User: A lone histidine sits among prolines, acidic residues and hydrophobic side chains near the C terminus of this target, a luciferase-like domain-containing protein from Chloroflexota.

The target sequence is: MRFGSWVFPISQNSKNDGNVIDDTLTEIEKWESLGFEAIWLSEHHFDGATAYADPVVFAAAIAQRTRKVTIGFAVVEMALHHPVRLAAQVSLLDHLSKGRMMLGTGKGSAFNEYEYIGFGVPMSEAADSISESEDIILKAWTGKPVAHKGKYWNVAFPELRPLPFQKPHPPLLRACISRESTIEMGSKGRPVLIAAQENNSIKDRLEVFTNALESAGIPEKERAVILDQVWVNKNIVVAESAYEAEQIAFEGYEREQTFFKAARDKYNPGNGSKELSKPREISKDDFDNTFIVGTPADVIEQISELDKIGVKNLMMKINTGEMDQKVVFQTMNLLAEHVKPLFPTG

The starting minibinder, 91 residues long, is: GEFKLVKFELPDQPNILDKIKEQLKKELKELGIDVSIEDMKLVKEDENETKLLLTYIPPGSTIEEETPIVIFREPDKKGELRHKVFAAVEL

Structure prediction before any mutation:
């Protein structure tokens, strides 16, 4: 099994944004030094939910500070990006990282209307534009002339330079919320990101994706390559006692949910967005379904259940709700020492 | 080249390390891996864990491999100490 860190550095106080950015770089360097395979950058704007805000610029710093980890986006908020600019940026990052880039795309948060307003993008169009933007990115990465007239974009250019370091291009992944989007990506032979959810639902998503690959007539060897690129998300806390681990995890979960609610209450516009700004309720079931929590032994058993259902790549949010860095390092150290050696790659 | 996680637990008892090694030898034999007690060397032991190093030959291989055996000491629901054993082996 491959392990990734889902980088989600909440900064609750704007005076600390610079320190949270610096601490995040230290956490990424530590993660690599422990021998883990990947990091994955989140994107949020205006609210401090990702202290660096722009994951593309931040990835350039990470590419310079790291040598082995893959650098992914989970996800770029695709509607906030010009697809030709993003294709060029990821191509350059792929050279700067010597072939370690992965581009994960998604709709972003349907509850953060202020992010779309801030970029002048209609939130109602964000979901429908993602496929057109991805098609433009893939066309740009061919190095052939592009002339595209679509619903959202009218662009023409002779070639993209530089072309990506990776051939034919970096992995392009879609974050799929629905069964329908999972089937669409399987039909196109595109790997997916699966959000944190109940294990039987993750199993169903993997089965739906696999069946869609087969129904598209994709050869078995090519299907195996695509399936090896699928990442599943969970949140994680590892501590020496189960009680300590659950207390840390649930307090971090509560801080994160409270932060998102407060940001939506403060920054979302009035009555027109009230249905879209409804906060996710703090729920024991949501916590239990999205977190891996306990002693090293408890965590090994929980990760073993994900391995049995066919999870090959596990993306884990280690810093949830602006945890103390000592707590973040405890989870990283216990994962490296006790957990990772029991889930080797073949 | 697939890895399998071997896992079991034992109650705390006299000669617990020898009991763990014998049980692990049984579990590995069912997977087609034949090892001796001497192939399981103590690496580290502290209050909460014991770590051994297993030397073995995967089924259908001629190359020796090494993998950690991790043993955690944790109370059960009744407060009785248990030894939780984990090892990953290539099949």
């Amino acid at each position: 099994m491959r392990f990734g860190s889902w980088v989600f550095p909440i900064s609750q106080n704007s005076k600390n944004d610079g320190n949270v950015i610096d601490d995040t770089l230290t956490e990424i360097e530590k993660w690599e030094s422990l021998g883990f395979e990947a990091i994955w950058l989140s994107e949020h704007h205006f609210d401090g939910a990702t202290a660096y805000a722009d994951p593309v610029v931040f990835a350039a710093a990470i590419a310079q500070r790291t040598r082995k980890v893959t650098i992914g986006f989970a996800v770029v908020e695709m509607a906030l990006h010009h697809p030709v600019r993003l294709a060029a940026q990821v191509s350059l990052l792929d050279h700067l990282s010597k072939g370690r880039m992965m581009l994960g795309t998604g709709k972003g948060s349907a509850f953060n209307e202020y992010e779309y307003i801030g970029f002048g993008v209609p939130m109602s169009e964000a979901a429908d534009s993602i496929s057109e933007s991805e098609d433009i990115i893939l066309k740009a990465w061919t190095g052939k002339p592009v002339a595209h007239k679509g619903k959202y974009w009218n662009v023409a250019f002779p070639e993209l330079r530089p072309l990506p370091f990776q051939k034919p291009h970096p992995p392009l992944l879609r974050a799929c919320i629905s069964r329908e989007s999972t089937i669409e990506m399987g039909s196109k032979g595109r790997p997916v990101l699966i959000a944190a959810q109940e294990n039987n639902s993750i199993k169903d998503r993997l089965e739906v994706f696999t069946n869609a690959l087969e129904s598209a007539g994709i050869p078995e060897k090519e299907r195996a390559v695509i399936l090896d690129q699928v990442w599943v998300n969970k949140n994680i806390v590892v501590a020496e006692s189960a009680y300590e681990a659950e207390q840390i995890a649930f307090e971090g979960y509560e801080r994160e949910q409270t932060f998102f609610k407060a940001a939506r209450d403060k920054y979302n516009p009035g009555n027109g967005s009230k249905e879209l700004s409804k906060p996710r309720e703090i729920s024991k079931d949501d916590f239990d379904n999205t977190f891996i929590v306990g002693t090293p032994a408890d965590v090994i058993e929980q990760i073993s259940e994900l391995d049995k259902i066919g999870v090959k790549n596990l993306m884990m949010k280690i810093n949830t709700g602006e945890m103390d860095q000592k707590v973040v390092f405890q989870t990283m150290n216990l994962l490296a020492e006790h957990v990772k050696p029991l889930f080797p790659t073949g | 080249g697939e890895f399998k996680l071997v896992k079991f637990e034992l109650p705390d008892q006299p000669n617990i390390l020898d009991k763990i090694k014998e049980q692990l030898k049984k579990e590995l034999k069912e997977l087609g891996i034949d090892v001796s007690i001497e192939d399981m060397k103590l690496v580290k032991e502290d209050e909460n864990e014991t770590k051994l190093l297993l030397t073995y030959i995967p089924p259908g291989s001629t190359i020796e491999e090494e993998t950690p055996i991790v043993i955690f000491r944790e109370p059960d629901k009744k407060g009785e100490l248990r030894h939780k054993v984990f090892a990953a082996v290539e099949l």

How does the binder meet this site?

Reply: Its strands lie against the target's helices around Ile300 and His338, and against the tail that follows. All structures and effects described here come from computation, not experiment.

User: What does the binder substitution F86H do?

Reply: The predicted effect is strongly negative, so the starting design remains the parent, on which the next candidate is built. Binder Phe86, on strand 5, rests against target Ala297, Ile300, Glu301 and Leu342. With histidine, no reliable binding arrangement emerges, perhaps because a smaller, polar ring suits this largely hydrophobic patch poorly.

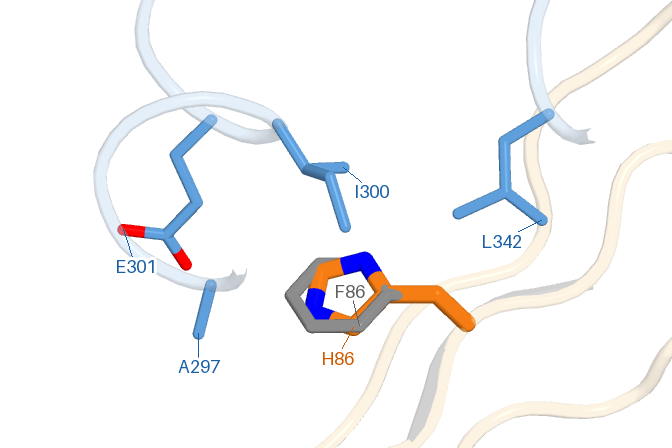
F86H is overlaid on the parent's pose, with the old side chain gray, the new one orange, and target Ala297, Ile300, Glu301 and Leu342 blue. These views use one predicted model apiece and draw its polar contacts as dashes; the text counts only contacts that most of the models share.

User: What about V70A, on strand 4?

Reply: Its predicted effect is positive, and this candidate becomes the parent. Valine grazes target His338 and Leu342, while alanine grazes only Leu342. Elsewhere, binder Glu9 comes near the similarly charged target Glu301. These contacts do not explain the gain.

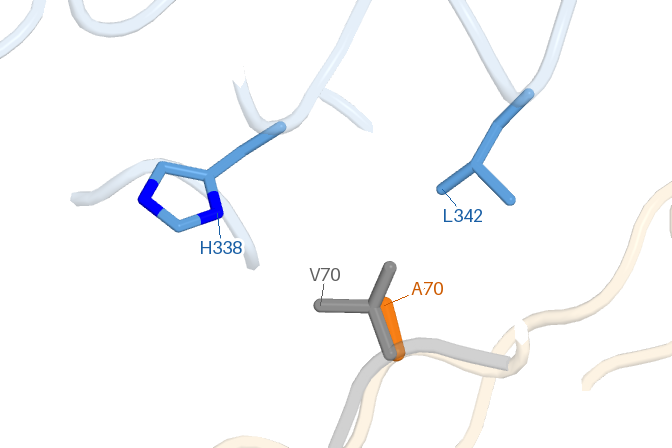
V70A is shown with target His338 and Leu342.

User: And I63E?

Reply: The prediction is neutral, and the parent stays. Neither side chain keeps contact with the target from this binder loop, which probably explains the tolerance for added charge.

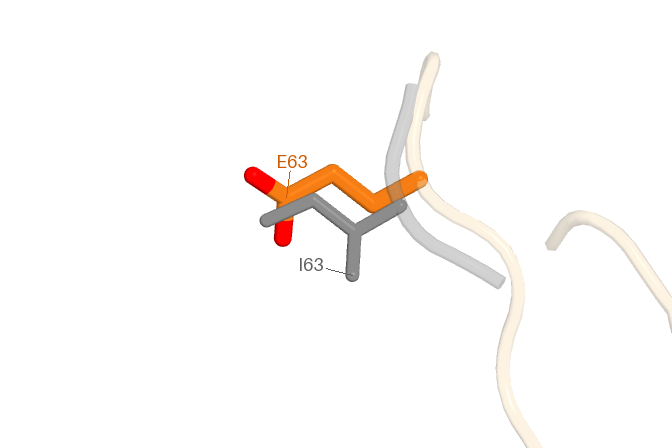
I63E is shown with no target residue near enough to draw.

User: How does E74W fare?

Reply: It has a large negative predicted effect and is dropped. Binder Glu74, on strand 4, lies against target Thr295 and hydrogen-bonds to it, despite the target's nearby Asp298. Tryptophan leaves the binder's placement uncertain, plausibly because it adds bulk and removes the hydrogen-bond acceptor.

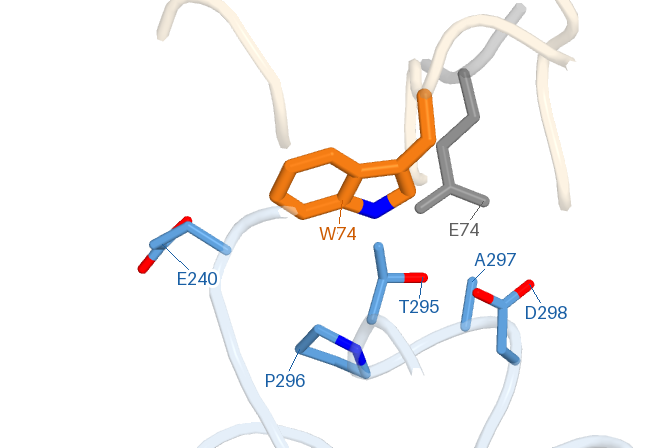
E74W is shown with target Glu240, Thr295, Pro296, Ala297 and Asp298.

User: What happens with F3Y?

Reply: The effect is predicted to be neutral, so phenylalanine stays. Either ring reaches from strand 1 to target Pro344 and Gly346, and the hydroxyl appears to add little.

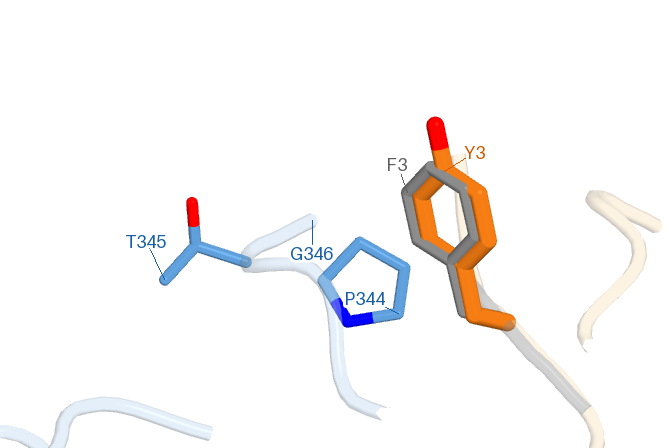
F3Y appears beside target Pro344, Thr345 and Gly346.

User: And A87M, on strand 5?

Reply: This candidate also comes out neutral and is not kept. Methionine, like alanine, only brushes target Leu342. Side chains alternate sides along a strand, so this one probably points away from the site.

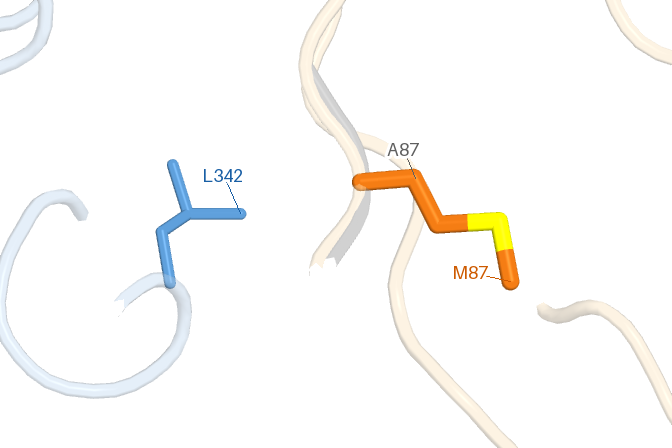
A87M is shown with target Leu342.

User: What does F72M do?

Reply: Its predicted effect is sharply negative, and the parent stands. Binder Phe72, on strand 4, nestles against target Pro296, Ala297, Ile300 and His338. Methionine reaches the same residues, and binder Lys51 gains a hydrogen bond to the backbone of target Glu337, so contacts alone do not explain the loss. A flat, rigid ring may fill this space better than a flexible chain.

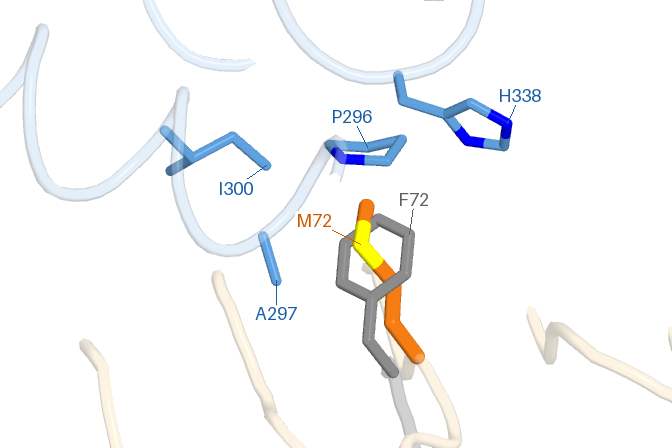
F72M appears among target Pro296, Ala297, Ile300 and His338.

User: How about G1M?

Reply: Neutral is the prediction, so glycine remains. Methionine turns a glancing contact with target Gly346 into a fuller one, but contact between two chain ends may be too mobile to matter.

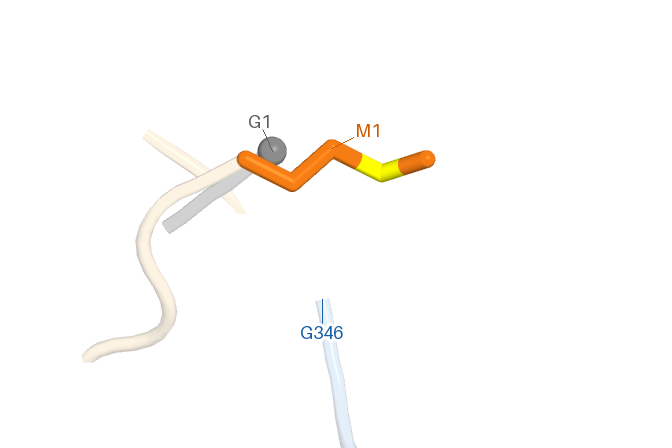
G1M is shown with target Gly346.

User: What comes of F86L?

Reply: A strongly negative effect is predicted, and the candidate is set aside. The parent's ring covers target Ala297, Ile300, Glu301 and Leu342, whereas leucine yields no dependable docking. Since histidine also fares badly, neither hydrophobicity nor a ring alone seems sufficient, and phenylalanine's size and shape probably count.

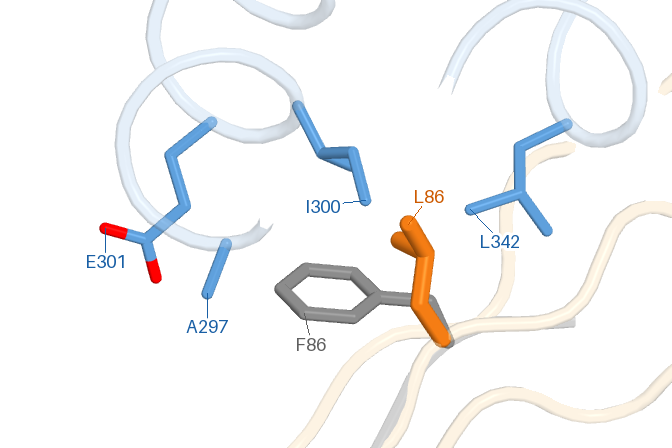
F86L is overlaid on the parent's pose beside target Ala297, Ile300, Glu301 and Leu342.

User: And A88S, further along that strand?

Reply: The predicted effect is neutral, leaving the parent unchanged. Serine keeps alanine's contact with target Leu342 and adds a hydrogen bond to its backbone. The cost of taking the hydroxyl out of water may cancel that gain.

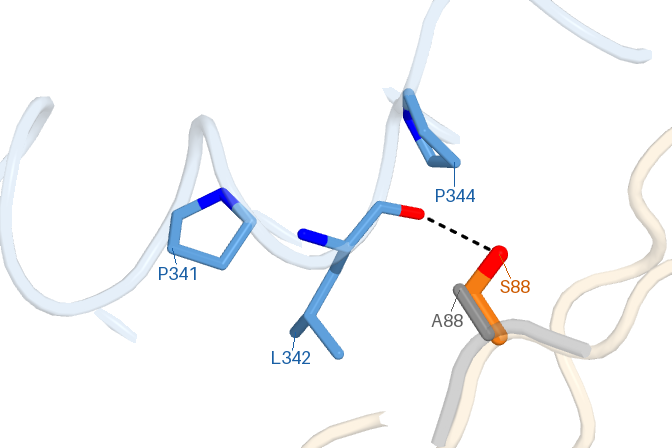
A88S appears with target Pro341, Leu342 and Pro344.

User: What about A70F?

Reply: The effect is predicted to be positive, making this candidate the parent. Where alanine only skims target Leu342, phenylalanine lies against target Glu337, His338, Pro341 and Leu342. Binder Lys7 also gains a salt bridge to target Glu301, and binder Pro68 meets target Pro341, although binder Lys84 loses its salt bridge to target Asp298.

The broader packing plausibly helps. Size alone cannot be the rule, since alanine outperforms valine. Perhaps valine's branching is awkward here without offering the ring's reach.

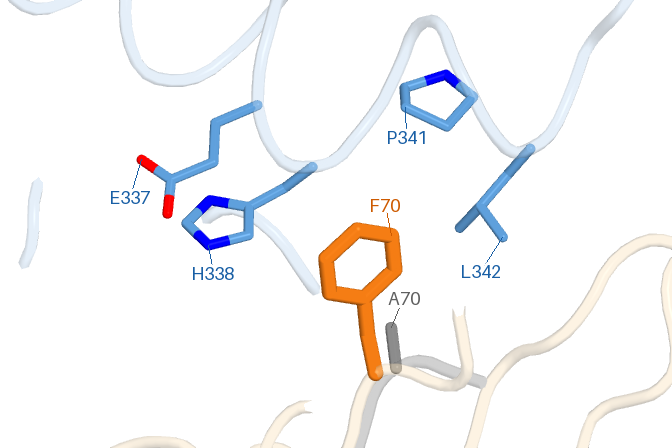
A70F is shown with target Glu337, His338, Pro341 and Leu342.

User: How does E49A fare?

Reply: It comes out neutral and is not carried forward. Binder Glu49, on strand 3, leans on target His338 and hydrogen-bonds to it, but sits near the negative charge of target Glu337. Alanine hardly reaches His338, so lost bonding and relieved repulsion may balance.

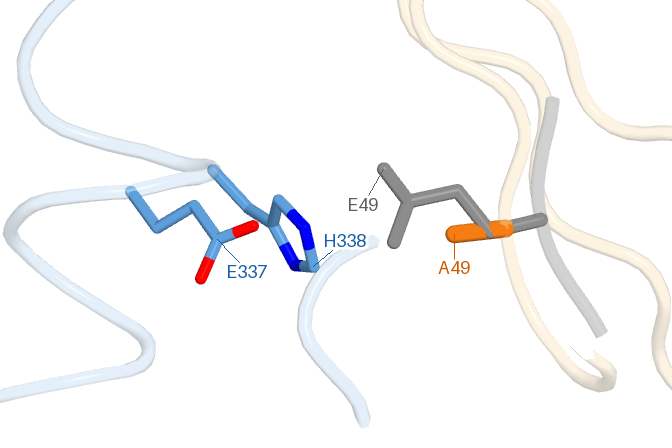
E49A appears beside target Glu337 and His338.

User: What does L5Y do?

Reply: The predicted effect is negative by a wide margin, so leucine stays. Binder Leu5, on strand 1, sits against target Leu342. Tyrosine meets target Ile300 and Ser304 instead, and binder Lys7 loses its packing against target Glu301. The longer, polar-tipped side chain may not fit where leucine does.

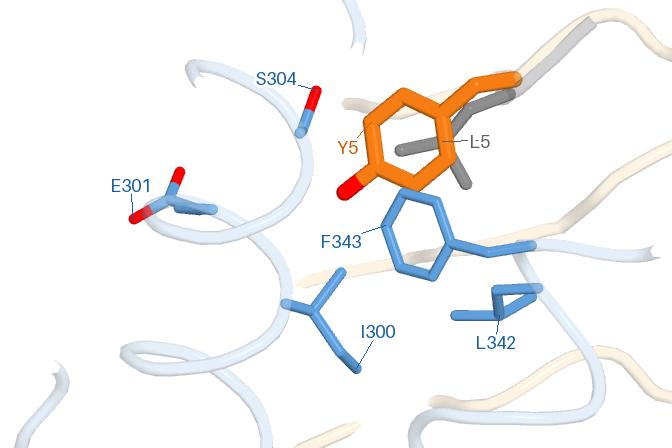
L5Y is shown with target Ile300, Glu301, Ser304, Leu342 and Phe343.

User: And K44R, on strand 2?

Reply: Its predicted effect is neutral, and the parent is retained. Both side chains form a salt bridge with target Glu337. Binder Lys51 gains one there too, while binder Phe70 loses contact with target Glu337 and Pro341, possibly an even trade.

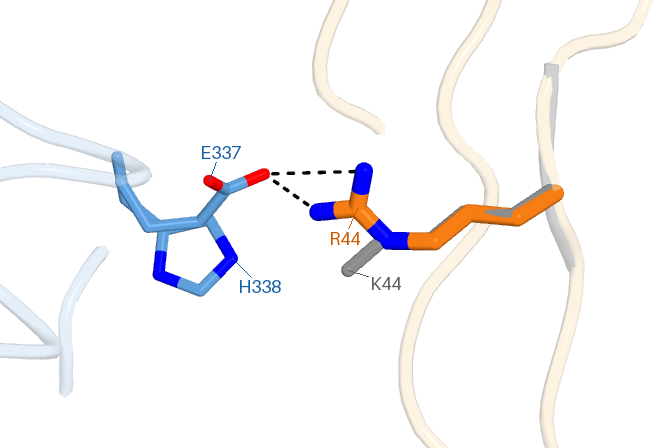
K44R appears with target Glu337 and His338.

User: What happens with F72D?

Reply: This substitution has a large negative predicted effect and is discarded. The ring that lies against target Pro296, Ala297, Ile300 and His338 is gone, and no trustworthy complex is predicted. Burying a short, charged side chain on that mostly nonpolar surface is probably costly, and like methionine, aspartate lacks the ring's broad face.

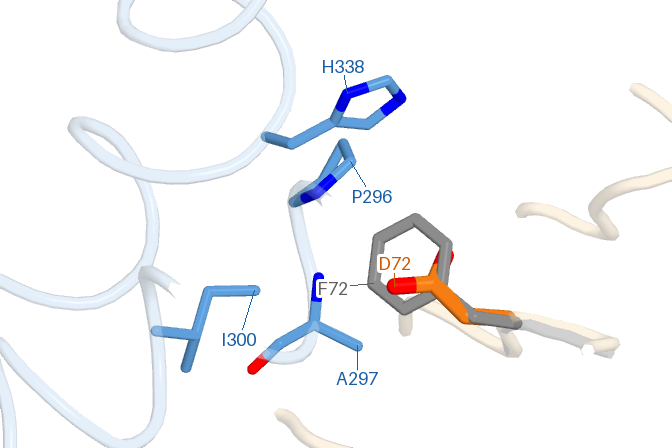
F72D is overlaid on the parent's pose beside target Pro296, Ala297, Ile300 and His338.

User: Which design is best overall?

Reply: It is the one reached through V70A and then A70F, a net change of V70F. Its predicted effect relative to the start is strongly positive, and its interface is modelled with confidence.

Its sequence is: GEFKLVKFELPDQPNILDKIKEQLKKELKELGIDVSIEDMKLVKEDENETKLLLTYIPPGSTIEEETPIFIFREPDKKGELRHKVFAAVEL

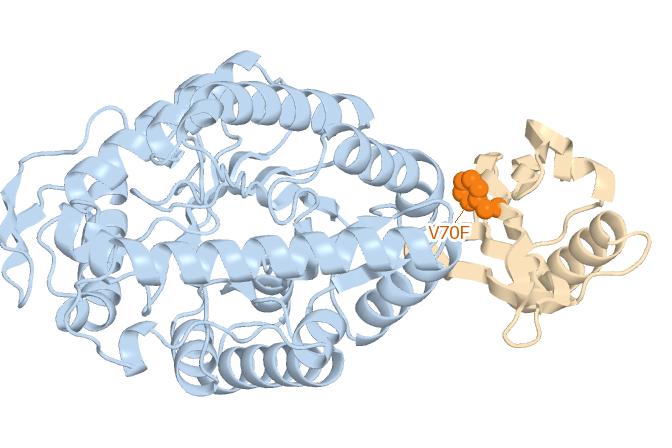
The final complex shows the target in pale blue and the binder in pale orange, with the V70F side chain as orange spheres.

User: What does this target want from a binder?

Reply: The predictions favor phenylalanines at binder positions 70, 72 and 86, covering the target from Pro296 to Glu301 and from Glu337 to Leu342. Beside them, they favor binder Leu5 against target Leu342 and binder Glu74 hydrogen-bonding to target Thr295. Binder Lys7 and either lysine or arginine at position 44 complement the target's glutamates, though no candidate isolates the value of those charges.

The changes to avoid, by these predictions, are smaller or more polar replacements for binder Phe72 and Phe86, and bulky rings at positions 5 and 74. Binder positions 1, 3, 49, 63, 87 and 88 tolerate the substitutions tried without gaining from them, so an extra contact or hydrogen bond does not by itself improve predicted binding.